Designing a nanobody against an NAD(P)H-binding protein from Peribacillus

A surface made mostly of alanine, valine and leucine offers a binder little charge to pair with. The chemical problem at this site, a helix lying beside a strand, was to cover short nonpolar side chains while satisfying the polar groups among them. The target was an NAD(P)H-binding protein from Peribacillus, possibly just one domain of it, and the binder was a nanobody. Every structure and binding effect described here was computed, not measured.

Target sequence: MTYTIVRPVALTNEQASGKIFADEKVFHTDKSIPRADVAAVLAQSVTEEITFNKTFKIFSGTLPIKESLNNI

Starting nanobody: DVQLVESGGGSVQAGGSLRLSCAASGRTSDIKLEAWFRQAPGKEREFVVAIVLEYGYTSYADSVKGRFTISVDNAKDTVYLQMNSLKPEDTAVYYCAAGDLSNGFTIYFPYWGLGTQVTVSS

Co-folded model of the target and the binder:
């Protein structure tokens, strides 16, 4: 079975921005991400082969979700 | 534990419609992600559609976009799959699956129904 592990940073209750940064590298950051953006990333990741069997961190960023996932 | 029961399968002619239901019971508060998969004889199980329940975000396989629609009735813990413009290649056993996000937002489907048969004739 294919799996994807999304590791969000500190969660906020702000509106979804639709703009994130995604990275496989493990690093410390003080950035945050709206819970609604995390949910949108999860939905998109179900069909994005580039995320299959990977673990990656996400936080608020400047790129649309699909484009950000292509850079991990 | 969580149990999933599919219903609504059957036989239709090409171009027809069917509506599948997936009723969840047990520890349903742990379910955050629900999906439909399908498996035709001799083929591997393939993804059809998923929904993130809290926010309603959806993701569809390209082969069903524009023809299939997933929806949710949270009061009944039930997910529906409306299948329109059915084609013979949609013939398969359709499985409902559910995932728990409690372990770091993992996309993984530990819970599965037994499936419901959909047959589309030419």
């Amino acid at each position: 079975m294919t799996y994807t592990i999304v590791r969000p940073v500190a969660l906020t209750n702000e509106q979804a921005s639709g703009k994130i940064f995604a990275d496989e590298k493990v690093f410390h950051t003080d950035k945050s991400i709206p819970r609604a953006d995390v949910a949108a990333v999860l939905a998109q990741s179900v069909t994005e082969e580039i995320t299959f069997n990977k673990t990656f961190k996400i936080f608020s960023g400047t790129l649309p979700i699909k484009e950000s996932l292509n850079n991990i | 534990d969580v149990q999933l029961v599919e219903s609504g399968g059957g036989s239709v002619q090409a171009g027809g419609s069917l509506r599948l239901s997936c009723a969840a019971s047990g520890r349903t508060s742990d379910i955050k992600l629900e999906a439909w998969f399908r498996q035709a004889p001799g083929k591997e199980r393939e993804f059809v559609v998923a929904i993130v329940l809290e926010y309603g975000y959806t993701s569809y396989a390209d082969s069903v976009k524009g023809r299939f629609t997933i929806s949710v009735d949270n009061a009944k813990d039930t997910v529906y799959l409306q299948m329109n413009s059915l084609k013979p290649e949609d013939t398969a056993v359709y499985y409902c699956a559910a995932g728990d996000l409690s372990n770091g937002f993992t996309i993984y489907f530990p819970y599965w129904g037994l499936g419901t048969q959909v047959t589309v004739s030419s």

Residues are numbered sequentially along each chain, without an antibody numbering scheme. In the starting model, the binder's CDR2 loop and framework residue F47 lay against the target helix running from R35 to T47. CDR3 touched that helix too and ran alongside the target strand containing T4 and V6. Each trial changed the best design so far and was compared with it.

Trial 1. The F105L variant was predicted to bind the target worse. In CDR3, F105 had made a backbone-to-backbone hydrogen bond with target V6 while its ring rested on V6, P8, V38 and L42. With leucine, the complex could not be modelled with confidence. Leucine is also hydrophobic, but it probably lacked the breadth to span strand and helix. F105 stayed.

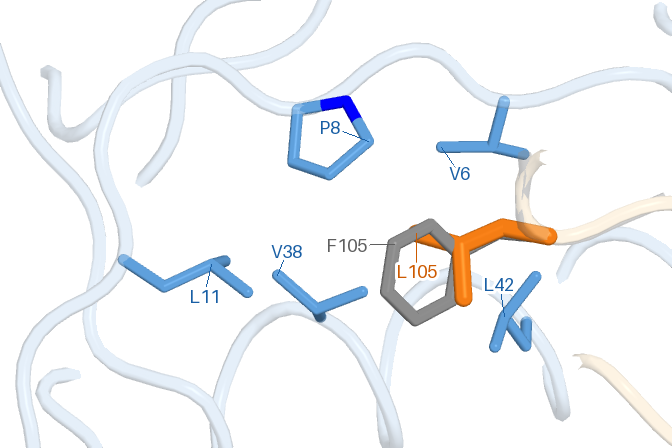
F105L among target V6, P8, L11, V38 and L42, with the old side chain gray, the new one orange and the target's residues blue. Throughout, dashed lines are the polar contacts of just the one model drawn; the text goes by what most predictions agree on, which may be fewer bonds.

Trial 2. V52I was evaluated, and the predicted verdict was detrimental. V52, in CDR2, had sat against target A39, L42 and A43, whereas the variant had no reliable placement. Isoleucine adds just one carbon, which suggests that the fit against the helix left little spare room. Valine was kept.

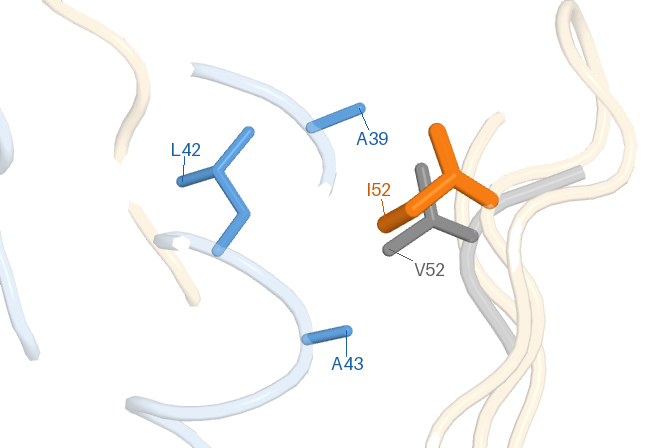
V52I beside target A39, L42 and A43.

Trial 3. For modelled binding to the target, Y55L was harmful. This CDR2 tyrosine had covered target R35, A36 and A39 at the start of the helix, and no dependable pose emerged without it. A flat ring can lie over alanine methyl groups and an arginine's long side chain, which the shorter leucine may have failed to do. The change was dropped.

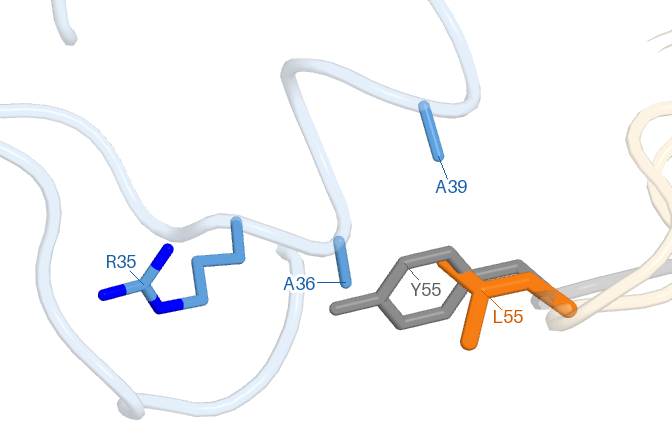
Y55L beside target R35, A36 and A39.

Trial 4. Against the target, the S59N form was predicted to perform on a par with the best design so far. S59, in CDR2, had hydrogen-bonded to target T47 and the backbone of A43. Asparagine kept both bonds, added one to the Q44 backbone and leaned on A43, while binder F109 gained contact with target V46. Either small polar side chain seemed adequate, and the extra contacts brought no evident advantage, so serine remained.

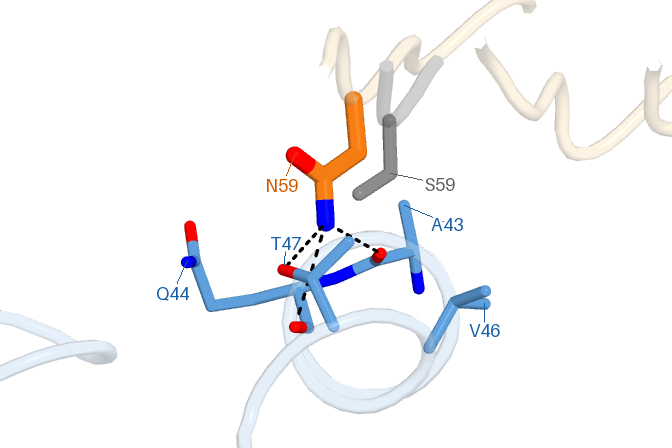
S59N with target A43, Q44, V46 and T47.

Trial 5. Consider Y57L with L101I. Together they were predicted to hurt binding. Y57 in CDR2 had lain on target A39 and A40, and L101 in CDR3 on target L42; the variant's pose was uncertain. Losing a ring or moving a branch closer to the backbone could each have spoiled the packing, but the trial could not separate them. Neither change was kept.

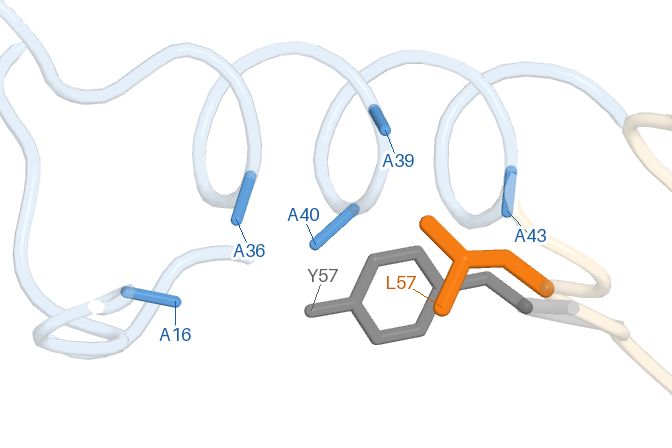
Y57L with target A16, A36, A39, A40 and A43.

Trial 6. The N103R variant was expected to bind about as well as the best design so far. Neither asparagine nor arginine at this CDR3 position made a lasting contact with the target, so the added charge apparently found no partner. N103 stayed.

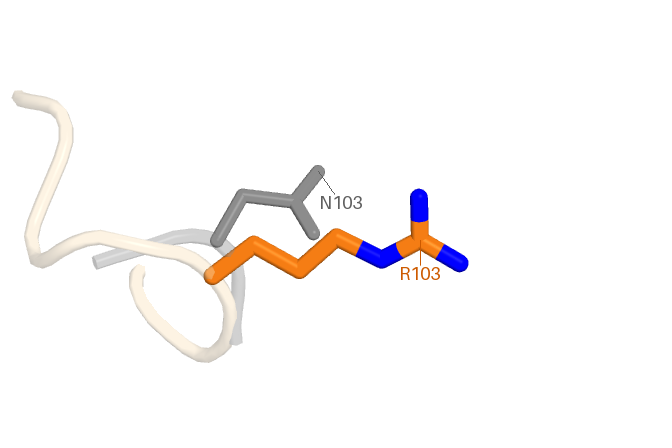
N103R, with no target residue near enough to be drawn.

Trial 7. The computed verdict on Y57W was detrimental. Tyrosine had covered target A39 and A40, but the tryptophan variant could not be placed reliably. Aromatic character alone was therefore not enough, and the wider double ring may have fitted poorly against the helix. Tyrosine was retained.

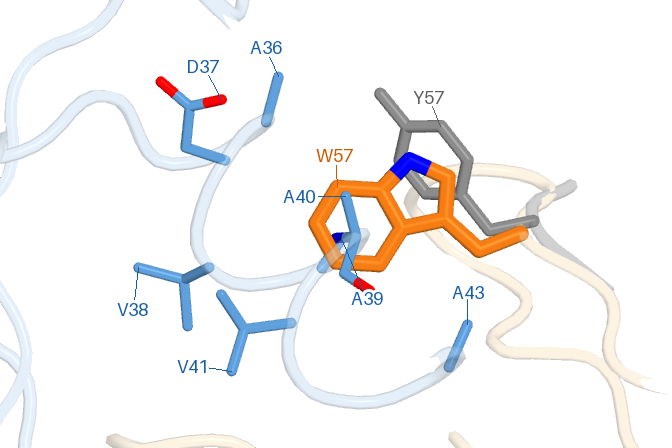
Y57W, laid onto the earlier design's pose, beside the target stretch from A36 to V41 and A43.

Trial 8. For predicted binding, S59W was harmful. Serine's hydrogen bonds to target T47 and the A43 backbone gave way to a model with no trustworthy pose. Since asparagine had been tolerated, the position probably needed a compact polar group, which a bulky indole could not imitate. The change was discarded.

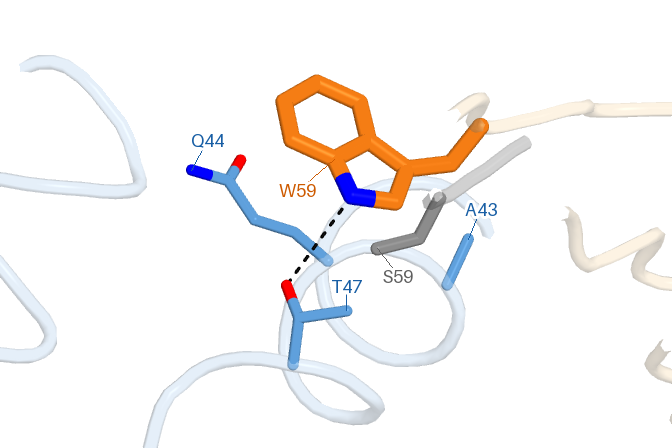
S59W beside target A43, Q44 and T47.

Trial 9. The N103Y form performed on a par with the best design so far in the predictions. Like asparagine and arginine, tyrosine made no persistent target contact. Such different side chains faring alike suggested that this CDR3 position lay outside the interface, and it was left as asparagine.

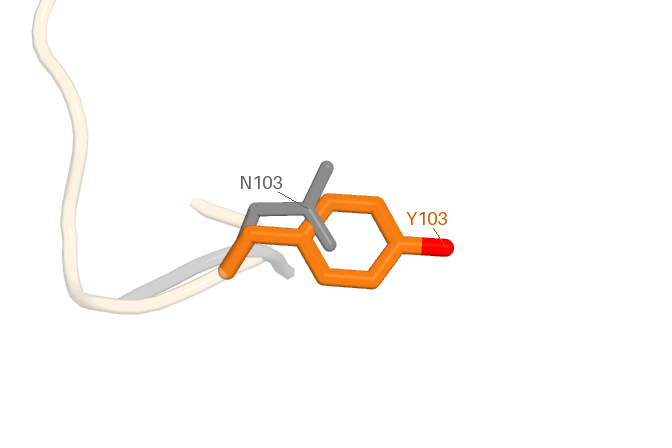
N103Y, with no target residue within drawing range.

Trial 10. Take Y55I with I107V. The pair was predicted to hurt binding. Y55 had covered target R35, A36 and A39, while I107 in CDR3 had bonded backbone to backbone with target T4 and touched T4, L42 and V46. The variant lacked a convincing pose. Both changes shrank a contacting side chain, and the result agreed with Y55L, but the blame could not be divided. Both were dropped.

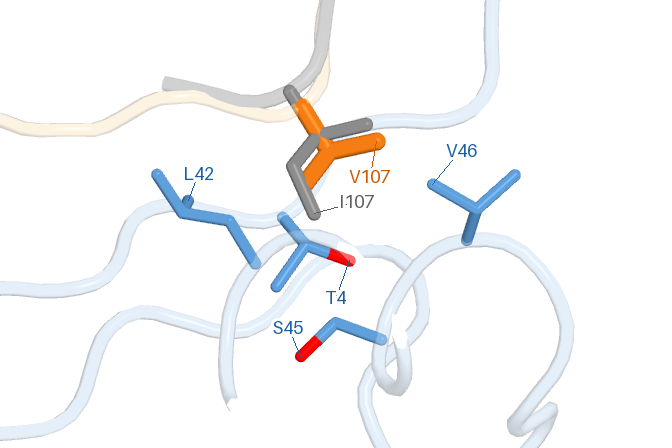
I107V with target T4, L42, S45 and V46.

Trial 11. The variant carrying V52P and F105G was predicted to bind worse. V52 had met target A39, L42 and A43, and F105 had bridged the target's strand and helix; afterwards, no placement was secure. Proline restricts the backbone and removes its NH, while glycine removes the side chain and adds flexibility. Either could explain the loss, and neither was carried forward.

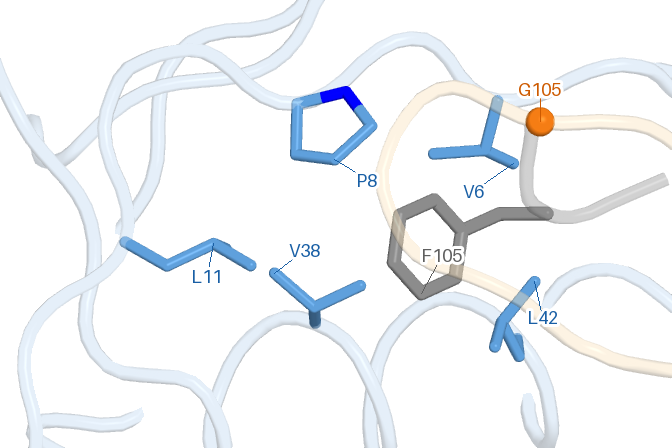
F105G, laid onto the earlier design's pose, with target V6, P8, L11, V38 and L42.

Trial 12. L101Y with I107L received a detrimental verdict in the modelling. Both original CDR3 residues had touched target L42, with I107 also reaching T4 and V46, and the variant's position was unresolved. Tyrosine may have crowded this shared patch, or leucine may have suited the strand pairing less well than the beta-branched isoleucine. The pair was set aside.

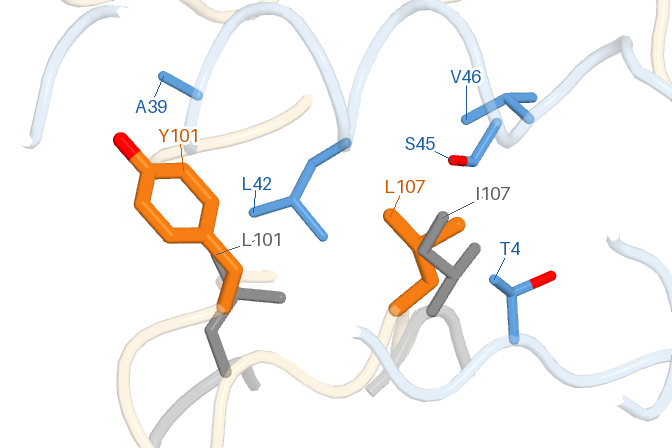
I107L and L101Y with target T4, A39, L42, S45 and V46.

Trial 13. For predicted binding, F105H with I107Q was inconsequential, though that result was doubtful. The original residues had paired with the backbone of target V6 and T4 and shared L42, whereas the more polar variant gave no confident arrangement. The contacts did not explain the tie, which was weak evidence that polar groups suited this patch. Neither change was adopted.

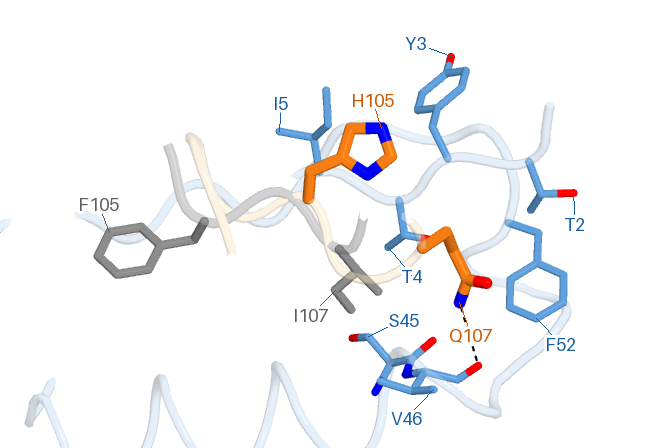
I107Q and F105H with target T2, Y3, T4, I5, S45, V46 and F52.

Trial 14. Against the target, the P110A form was predicted to outperform the best design so far. This CDR3 position had no steady target contact before or after, so contacts did not account for the gain. Removing proline's backbone constraint may have let the loop settle more favorably. P110A was carried forward.

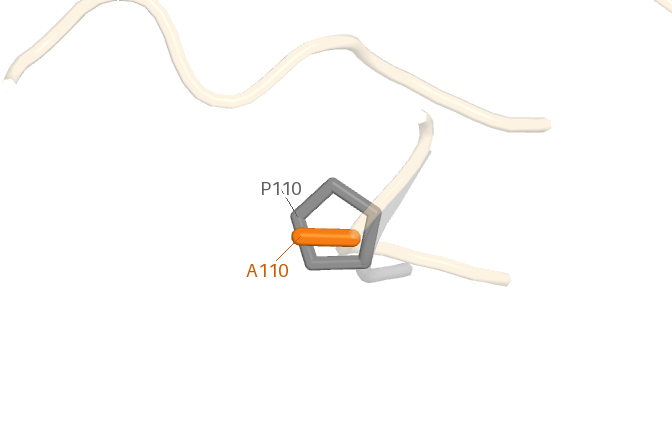
P110A, with no target residue close enough to show.

Trial 15. Consider K32Y with G99D. Together they were predicted to help binding. Neither position, 32 in CDR1 or 99 in CDR3, held a consistent target contact in either form. An effect on loop shape or overall charge was possible, but the contacts gave no explanation and neither change could be credited alone. Both joined P110A.

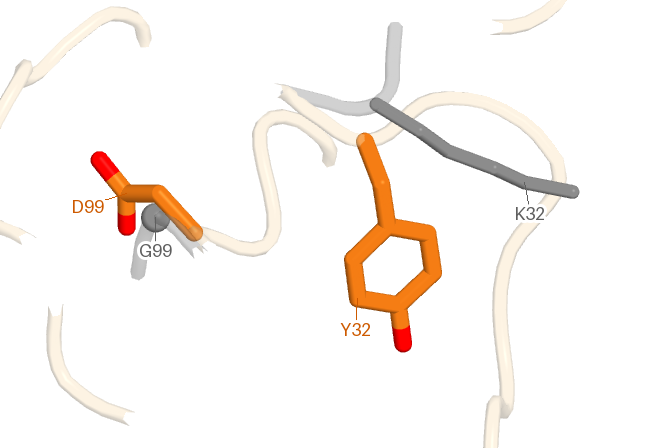
K32Y and G99D, with no target residue near enough to appear.

Trial 16. The F105W variant was predicted to bind the target better. Tryptophan preserved the backbone hydrogen bond with target V6 and the packing on V6, P8, V38 and L42, although binder Y57 lost a contact it had by then made with target A36. The larger ring probably covered the same nonpolar patch more fully, consistent with leucine faring worse. F105W was kept.

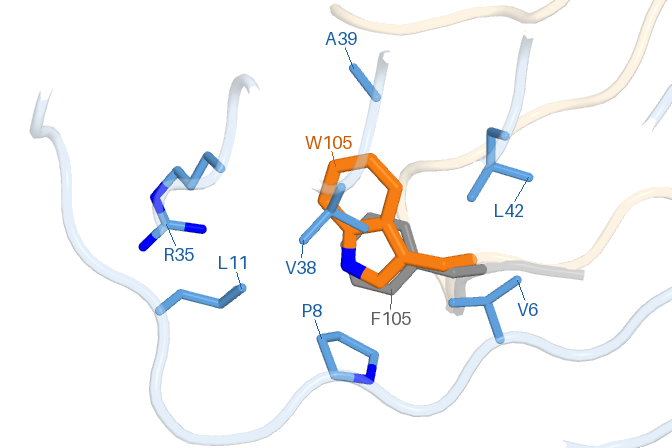
F105W among target V6, P8, L11, R35, V38, A39 and L42.

Trial 17. L53T was evaluated, and the predicted verdict was beneficial. Neither side chain at this CDR2 position touched the target steadily, but L33 in the binder's CDR1 gained contact with target L42. The smaller, more polar threonine may have acted indirectly, by letting neighboring loops shift. L53T was carried forward.

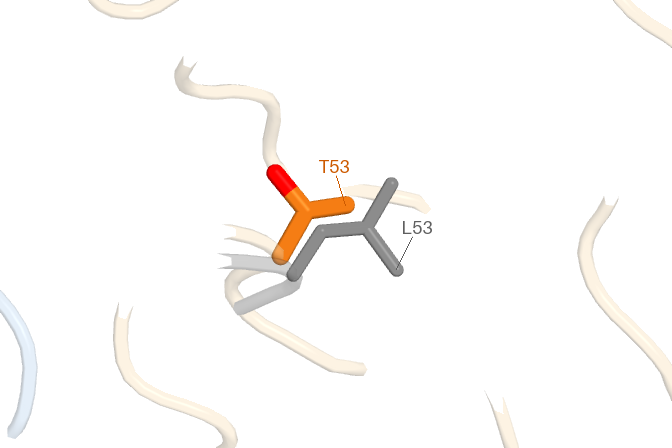
L53T, with no target residue close enough to be drawn.

Trial 18. For modelled binding, T106F was harmful. In the best design so far, this CDR3 threonine only grazed target T4, I5 and L42. Phenylalanine settled against I5, but binder L33 lost its contact with target L42. The ring may have gained one contact at the cost of the wider fit, and threonine stayed.

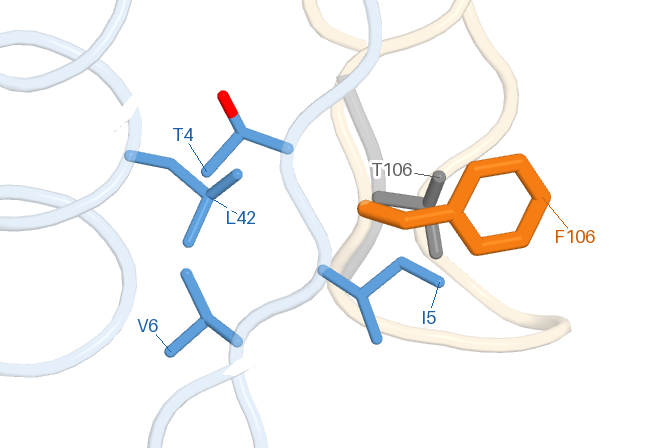
T106F beside target T4, I5, V6 and L42.

The overall best design came from trial 17 and carried K32Y, L53T, G99D, F105W and P110A. It was predicted to bind far better than the starting nanobody, and its interface was modelled with confidence.

Final nanobody: DVQLVESGGGSVQAGGSLRLSCAASGRTSDIYLEAWFRQAPGKEREFVVAIVTEYGYTSYADSVKGRFTISVDNAKDTVYLQMNSLKPEDTAVYYCAADDLSNGWTIYFAYWGLGTQVTVSS

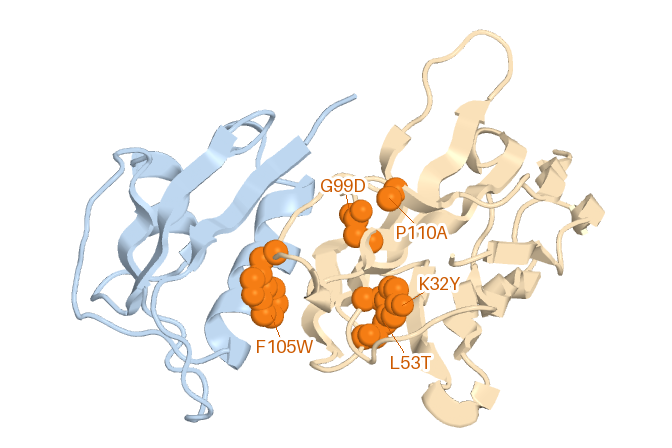
The whole final complex, with the target pale blue, the binder pale orange and the side chains that differ from the start as orange spheres.

The predictions favored a binder that paired its CDR3 backbone with the target strand and covered the neighboring helix with closely fitted nonpolar groups. Binder position 105 did best with a large aromatic: W105 bonded to the backbone of target V6 and covered V6, P8, V38, A39 and L42. Binder I107 bonded to the backbone of target T4 and, with L101 and L33, surrounded target L42. I107 and L101 were changed only in pairs, so their individual needs remained uncertain. Binder F47 and A50, never varied, covered target V46.

Along the helix, the predictions favored a compact valine at binder position 52, tyrosines at 55 and 57, and serine or asparagine at 59 for hydrogen bonds to target A43 and T47. They argued against leucine in place of the rings at 55 or 105, and against extra bulk at 52, 57 or 106 or a large ring at 59. Position 103 seemed indifferent. Of the changes kept, only F105W touched the target steadily, so the predictions also favored tuning the loop residues behind the interface while preserving its fit.